# Varying a minibinder against phosphoribosyl-AMP cyclohydrolase

The target is phosphoribosyl-AMP cyclohydrolase from Synechococcales.

Target sequence: MVGITLQAQAFPNVQVMNNNITIAEVIAAQKGWCQGLLKISAAYASGGIAKAKSTAEAVIDQGYAYQYGPVAFKPTLASGSQTFRPTRAGALSYFVGGDPAFPNDKGFALKPWRSCEATNQVIQLNGSYATTMGNVSFKNAEGQTTTVDKTWSFMKEPNGTIRILLHHSSLPYAG

Starting binder sequence: QNENRLDLEDMKDVFDPAQIRKFERLSKRLSEKYGGITDEQLKDAFIDAVAEAGFDDEDDEDDEDEYEAMEKQYLKRQQ

Predicted complex (target, then binder):
Amino acid sequence: MVGITLQAQAFPNVQVMNNNITIAEVIAAQKGWCQGLLKISAAYASGGIAKAKSTAEAVIDQGYAYQYGPVAFKPTLASGSQTFRPTRAGALSYFVGGDPAFPNDKGFALKPWRSCEATNQVIQLNGSYATTMGNVSFKNAEGQTTTVDKTWSFMKEPNGTIRILLHHSSLPYAG
Amino acid sequence: QNENRLDLEDMKDVFDPAQIRKFERLSKRLSEKYGGITDEQLKDAFIDAVAEAGFDDEDDEDDEDEYEAMEKQYLKRQQ
């Protein structure tokens, strides 16, 4: 009574929408975040802070869920009273700096970065939502690697767009 | 697991067409000199050279300074 494999049935007039998030979509969203970070870094090289900032705005607007409300974002280099970045402005300042409301931000994307790789130990799928734990490794212009521990949560919109709801980064515990 | 680097389409989003034409010319020249250079190595060297030395936005074919800057960045990464 277990293990029945359903064959595709011929229902030619049934329209189907499946809003479940898949493993492949989670991995592609993580890769898309990495590509966004690298685009901001390259934009800084090509056109300075103005181009980096406009690029970062597009990356945040396409990849994060700030349009729906607060995002649970704790980036690696933020500390103190401004550790958490639940607003779009706080995220933008973290990546490119230059906002007086966040005076300690130096612009994480302006390090710069030349490669980025996300990996997963855990992927949890629940309908249109996913949560992951794993790592991200970054290389700077000198080829030096930084690896962080990373927790993500994602939502899949009805149109198929994947957005970040939670993004927590930390340096590994050293001791 | 393979590292992700900026692909050519993303470079076209953030570099001017004149800079992309320079990338193509300099990449050909560097590849002829050093054989076995990957597309990723070429892209990294170019981005680093633009970041460090700056390139003017004119598309002339007098590329000697830019080639030297790109070659310097390629060689630096090989150490």

All structures and outcomes here are computed predictions, and none has been confirmed by experiment.

## Helices 3 and 4 and the N-terminal loop

The first variant changes Asp44 to Gln in helix 3 of the binder, where the aspartate only grazes the target's Arg114. Predicted binding with this mutation worsens sharply, and the starting design remains the running best. The variant cannot be placed reliably on the target, so there are no new contacts to read. One possibility is that a negative charge near Arg114 helps even without close contact, an attraction that neutral glutamine would give up.

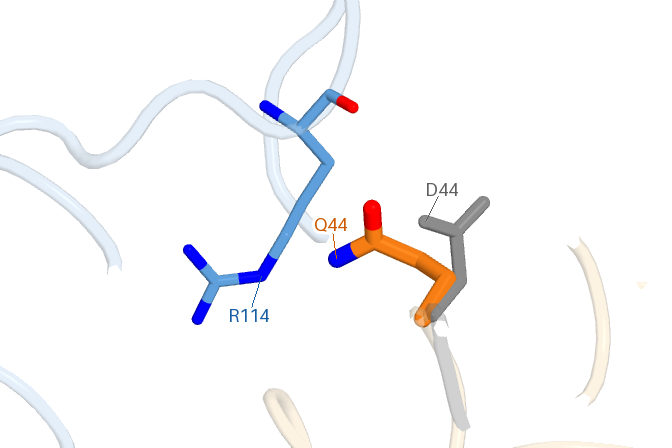
Binder Asp44 to Gln near target Arg114, with the variant laid onto the earlier design's pose, the old side chain in gray, the new one in orange and the target residue in blue. In every panel, a dashed line is a polar contact in that particular model; only those that persist from model to model count as bonds in the text.

In helix 4, the binder's Arg77 donates a hydrogen bond to the backbone of target Ala141. Against the running best, Arg77 to Pro is predicted to make a far poorer binder, and it is set aside. No dependable bound arrangement emerges. Proline cannot donate that hydrogen bond and tends to distort helices, and either could contribute.

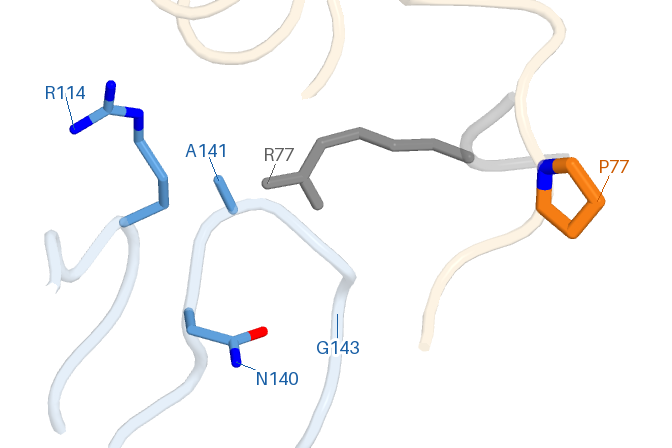
Binder Arg77 to Pro, laid onto the earlier design's pose, with target Arg114, Asn140, Ala141 and Gly143.

Asp7 lies in the binder's N-terminal loop, in marginal contact with target Gln35. With Asp7 to Ser, the computed affinity rises, and this variant becomes the running best. Serine makes just as little contact with Gln35, although binder Ile47 now also rests against target Ala42. The local contacts do not explain the gain; a small, neutral residue may let the binder settle a little differently.

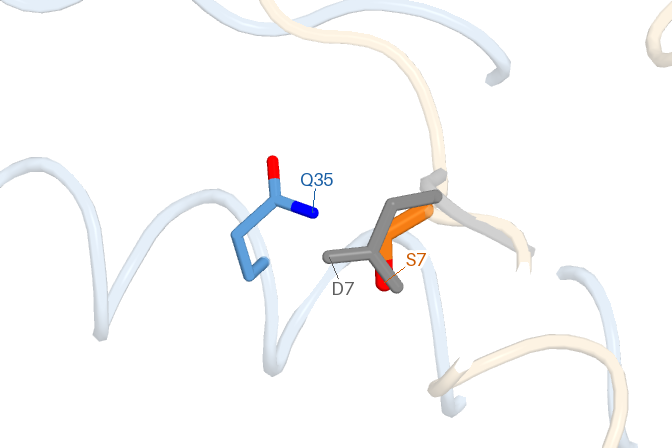
Binder Asp7 to Ser beside target Gln35.

The next variant changes Arg77 to Lys, at the binder position that hydrogen-bonds to the backbone of target Ala141. Introduced into this binder, the mutation has essentially no effect on predicted binding, so arginine stays. Lysine makes the same hydrogen bond and carries the same charge, which plausibly accounts for the tie. Elsewhere, binder Glu3 stops packing against target Lys139.

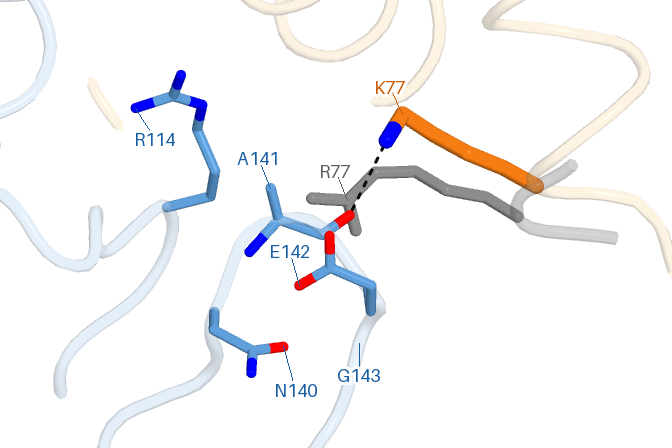
Binder Arg77 to Lys with target Arg114, Asn140, Ala141, Glu142 and Gly143.

## Along the target's helix and neighboring strand

Val14, in binder helix 1, nestles against Lys39, Ala42 and Ala43 of the target, while its backbone hydrogen-bonds to target Ser46 and Lys51. Once Val14 to Phe is made, the binder is expected to grip far more loosely than the running best does, and valine is kept. The prediction finds no convincing placement for the variant. An aromatic ring is probably too large for this close approach to the target's helix and could push the backbone away from its partners.

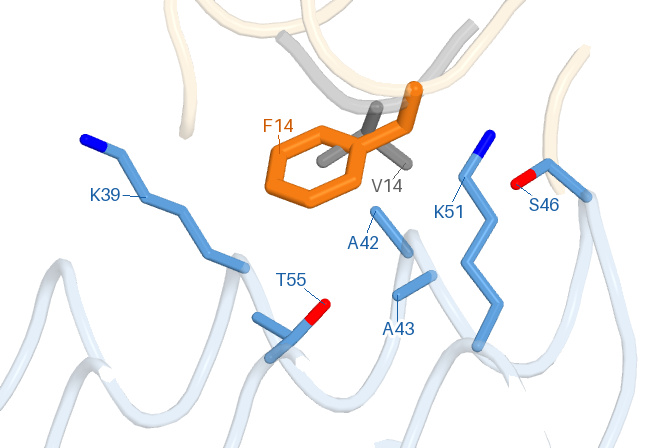
Binder Val14 to Phe among target Lys39, Ala42, Ala43, Ser46, Lys51 and Thr55.

In the binder's loop, Arg5 lies against target Ser115 and hydrogen-bonds through its backbone to target Gln35. Modelled binding with Arg5 to Tyr improves, and the mutation joins Ser7 in the running best. Tyrosine keeps those contacts and also packs against target Arg114. A likely reason for the gain is that a neutral ring can lie alongside an arginine, where another arginine would meet charge repulsion.

The neighboring binder residues adjust as well. Glu3 leaves target Lys139 for a salt bridge with target Lys31 and a backbone hydrogen bond to Gln35. Binder Asn4 trades its side-chain hydrogen bond to the backbone of target Cys116 for one between its own backbone and Ser115.

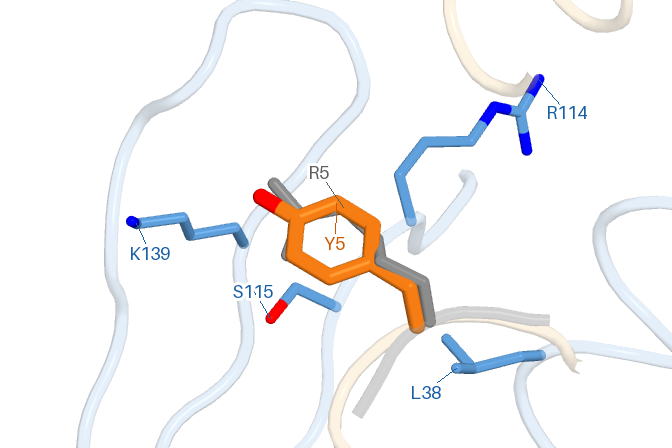
Binder Arg5 to Tyr with target Leu38, Arg114, Ser115 and Lys139.

Next along the binder, Leu6 leans on target Leu38 and Lys39. Compared with the running best, Leu6 to Gln is predicted to leave a much poorer binder and is not carried forward. Its position on the target is too uncertain to interpret. Leu38 and the hydrocarbon stem of Lys39 offer a greasy surface, which presumably suits leucine better than a polar amide.

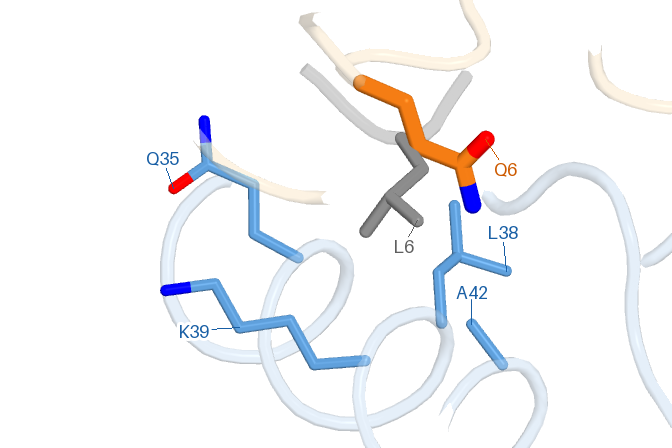
Binder Leu6 to Gln with target Gln35, Leu38, Lys39 and Ala42.

Val50, in binder helix 3, just brushes target Ala45 and Ser46. With Val50 to Ile, the predicted affinity falls, so valine stays. Isoleucine brushes the same residues just as lightly. Its extra carbon finds no new partner, and the contacts offer no clear reason for the loss.

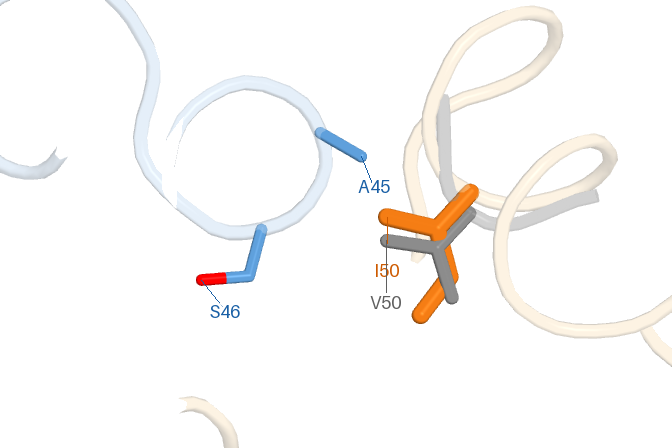
Binder Val50 to Ile near target Ala45 and Ser46.

Val14 to Phe is now made in the binder carrying Tyr5, where valine still sits against target Lys39, Ala42 and Ala43, with backbone hydrogen bonds to Ser46 and Lys51. In this binder too, the mutation severely impairs predicted binding and is dropped. Again no credible complex forms, which suggests that the altered loop does nothing to make room for a ring at position 14.

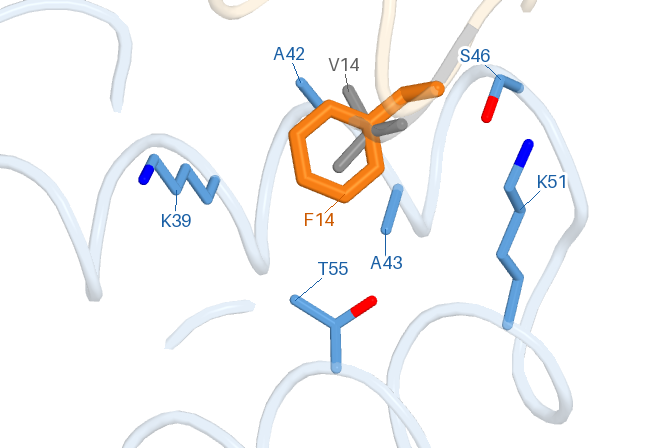
Binder Val14 to Phe with target Lys39, Ala42, Ala43, Ser46, Lys51 and Thr55.

## The N-terminal loop and helix 1

The binder's Glu3 forms a salt bridge with target Lys31 and a backbone hydrogen bond to target Gln35. Once Glu3 to Met is made, the binder is expected to hold the target more loosely than the running best does, and glutamate is retained. Methionine lies instead against target Ser115, Cys116, Ser137, Phe138 and Lys139. Binder Asn4 regains its side-chain bond to the Cys116 backbone but loses its bond to Ser115 and its packing against target Glu117. The new packing apparently does not repay the lost salt bridge and the shift in the loop.

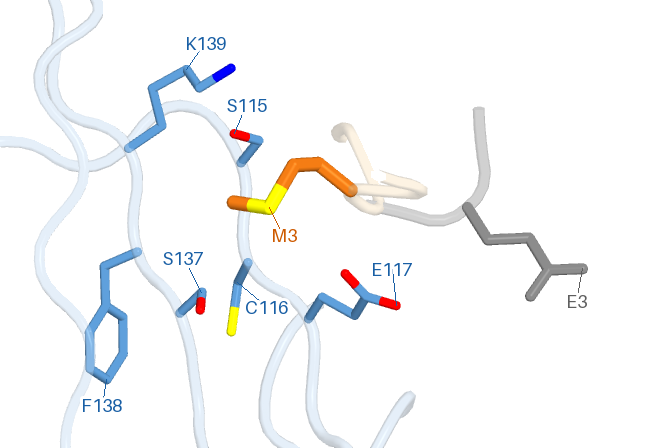
Binder Glu3 to Met, with the old binder laid onto the new pose, beside target Ser115, Cys116, Glu117, Ser137, Phe138 and Lys139.

Binder Tyr5 rests against target Arg114 and Ser115, with its backbone bonded to target Gln35. Computed binding with Tyr5 to Gln worsens, so tyrosine stays. Glutamine keeps the backbone bond but gives up the packing, and binder Asn4 loses its backbone bond to Ser115. Since glutamine is also neutral, tyrosine's advantage seems to involve the ring itself, beyond the absence of a positive charge.

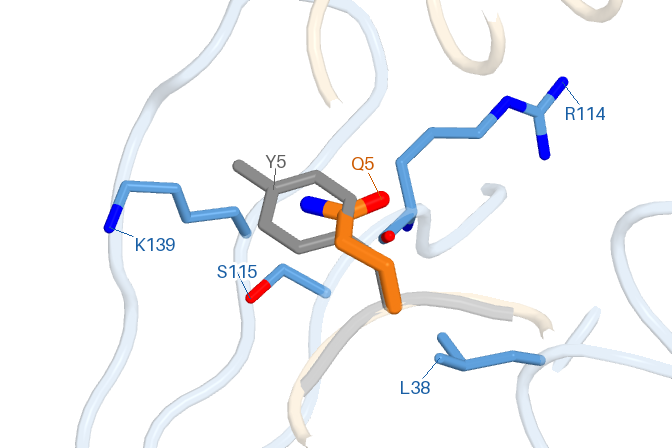
Binder Tyr5 to Gln with target Leu38, Arg114, Ser115 and Lys139.

In binder helix 1, Asp10 packs against target Lys39 and forms a salt bridge with it. Against the running best, Asp10 to Glu is predicted to give a weaker binder and is not kept. Glutamate still touches Lys39, but the salt bridge is gone, and it now packs against and hydrogen-bonds to target Gln35. The backbones of binder Glu3 and Ser7 lose their bonds to Gln35, and that of binder Asn4 loses its bond to target Ser115. The longer side chain may overshoot its charged partner and intrude on the loop's contacts.

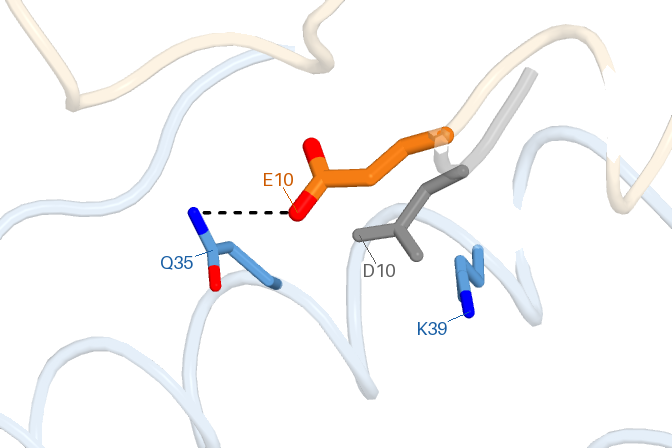
Binder Asp10 to Glu beside target Gln35 and Lys39.

## Around the target's Arg114 and Ala141

Ile47, in binder helix 3, touches both Ala42 on the target's helix and Arg114 on its strand. With Ile47 to Val, the modelled affinity falls steeply, and isoleucine stays. Valine touches the same residues, so the contacts alone do not explain so large a loss. Being one carbon smaller, it may fill the space between them less snugly.

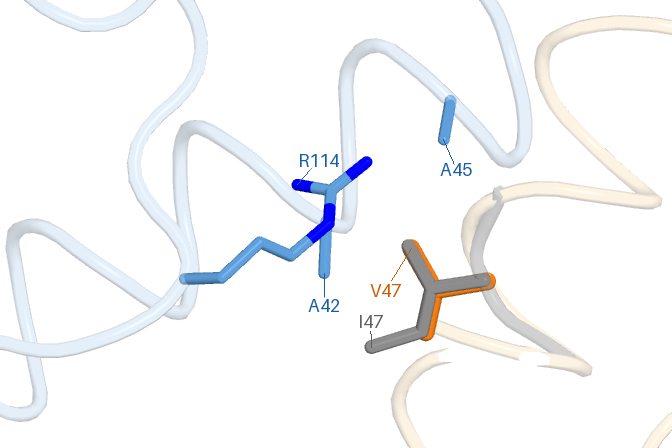
Binder Ile47 to Val with target Ala42, Ala45 and Arg114.

Arg77 to Lys is next made in the binder carrying Tyr5, where the arginine still hydrogen-bonds to the backbone of target Ala141. Introduced here, the mutation improves predicted binding and enters the running best alongside Tyr5 and Ser7. Lysine now only skims Ala141, while binder Asp44 comes to pack against target Arg114. The gain may therefore come from a small repositioning of the helices. The same mutation made no difference before Tyr5 was present, so its value appears to depend on the rest of the binder.

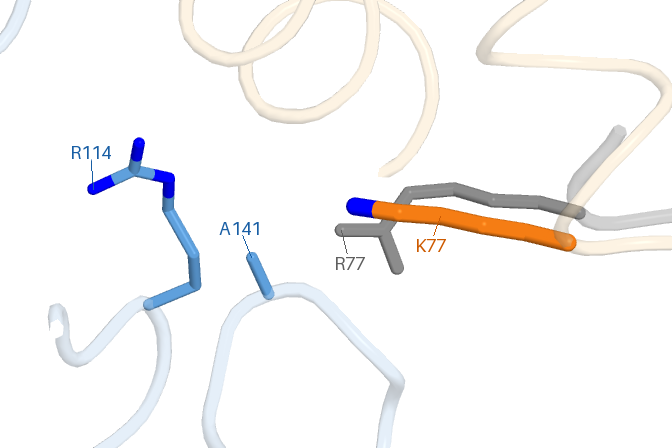
Binder Arg77 to Lys with target Arg114 and Ala141.

## Charged and nonpolar contacts on the target's helix

With Lys77 in place, binder Asp10 retains its packing and salt bridge with target Lys39. Once Asp10 to Glu is made in this setting, the binder is expected to grip less tightly than the running best does, so aspartate stays. Glutamate lies against target Gln35 and Lys39 without the salt bridge. Binder Ser7 again loses its backbone bond to Gln35, although binder Asn4 gains a hydrogen bond to target Glu117. Both glutamate variants suggest that having the same charge is not enough when the reach differs.

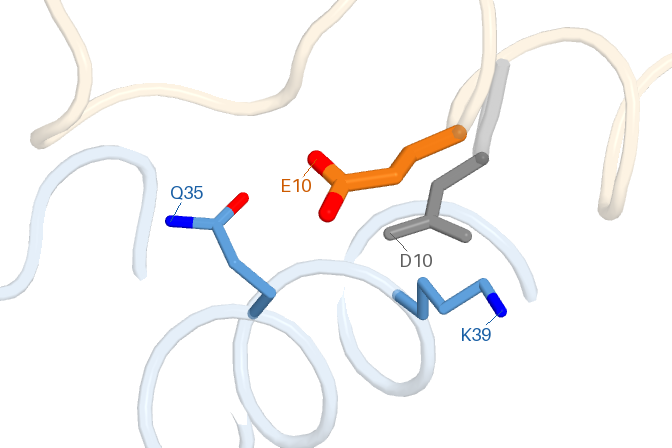
Binder Asp10 to Glu with target Gln35 and Lys39.

Binder Glu3 packs against target Lys31, pairs with its charge and bonds through its backbone to target Gln35. Predicted binding with Glu3 to Lys worsens, leaving the running best unchanged. The new lysine makes only a backbone hydrogen bond to Lys31, while binder Asn4 gains a hydrogen bond to target Glu117. As with methionine, losing the salt bridge is a likely cause, and here repulsion between the lysines may add to it.

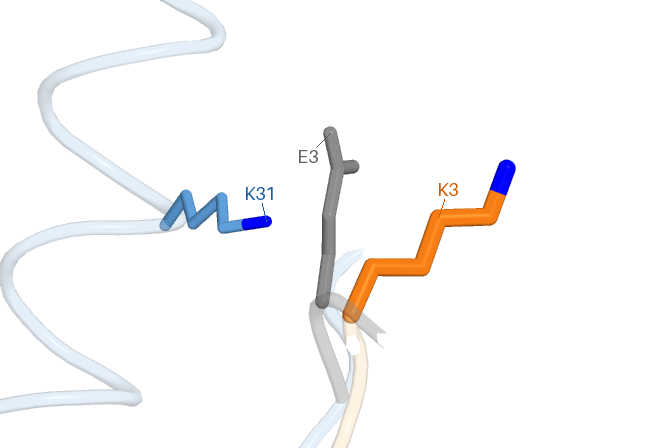
Binder Glu3 to Lys beside target Lys31.

Ala51, in binder helix 3, sits against target Ala45. Relative to the running best, Ala51 to Leu is predicted to make a far weaker binder, and alanine is kept. Leucine reaches target Tyr44 and Pro112 as well as Ala45, but binder Asp10 loses its salt bridge with target Lys39. The larger side chain may act as a wedge, adding contacts locally while disturbing the fit elsewhere.

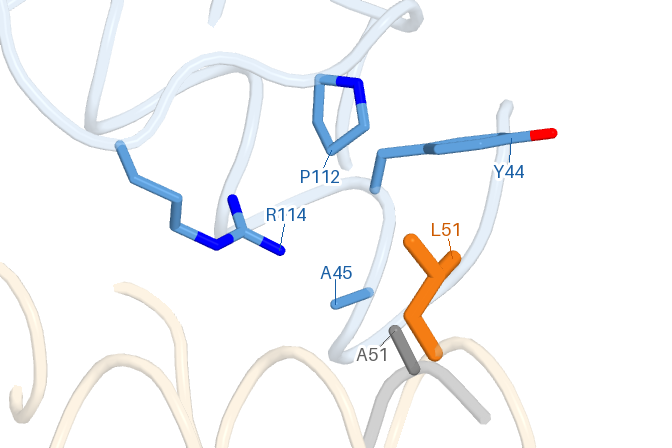
Binder Ala51 to Leu with target Tyr44, Ala45, Pro112 and Arg114.

Leu6 to Gln is then made in the binder carrying Lys77, where leucine still lies against target Leu38 and Lys39. With this mutation, the computed affinity drops sharply, and leucine stays. As before, the variant has no trustworthy bound structure, consistent with a need for nonpolar packing at this position.

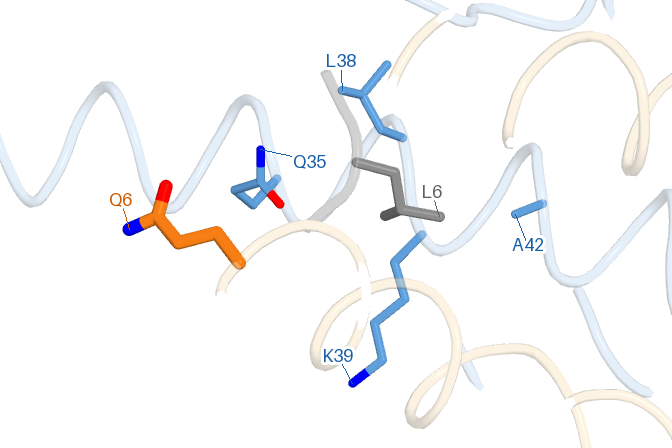
Binder Leu6 to Gln, laid onto the earlier design's pose, with target Gln35, Leu38, Lys39 and Ala42.

## The interface as a whole

The best design overall combines Arg5 to Tyr, Asp7 to Ser and Arg77 to Lys. It is predicted to bind far better than the starting design, and its interface is modelled with confidence.

Final binder sequence: QNENYLSLEDMKDVFDPAQIRKFERLSKRLSEKYGGITDEQLKDAFIDAVAEAGFDDEDDEDDEDEYEAMEKQYLKKQQ

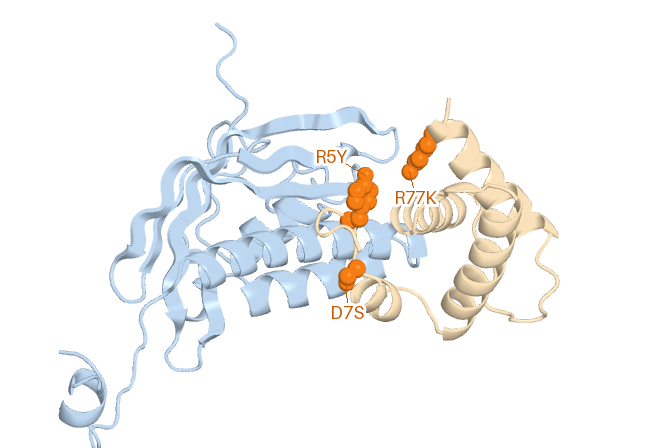
The final complex, with the target in pale blue, the binder in pale orange and the side chains that differ from the start as orange spheres.

The predictions favor closely sized nonpolar side chains along the target's helix. Binder Leu6 covers target Leu38 and Lys39, binder Val14 meets target Lys39, Ala42 and Ala43, binder Ile47 spans target Ala42 and Arg114, and binder Ala51 faces target Ala45. A polar glutamine at 6, a bulky phenylalanine at 14, a smaller valine at 47 and a larger leucine at 51 each carry a heavy predicted cost. Even at the margin, position 50 favors valine over isoleucine.

Around these contacts, the predictions favor acidic residues facing the target's positive charges: binder Glu3 at target Lys31, the short Asp10 at target Lys39, and Asp44 near target Arg114. Removing the charge at 3 or 44, reversing it at 3 and lengthening the side chain at 10 are all disfavored. Binder Asp13 and Asp48 also form modelled salt bridges, with target Lys39 and Arg114 respectively, though no variant tests them.

In the binder's loop, where Asn4 pairs backbone to backbone with target Cys116, the predictions favor an aromatic tyrosine at 5, beside target Ser115, and a small serine at 7. At binder position 77, lysine matches or betters arginine depending on the surrounding sequence, while proline is strongly disfavored. Throughout, the predictions favor preserving a snug fit and well-placed salt bridges over touching more of the target at their expense.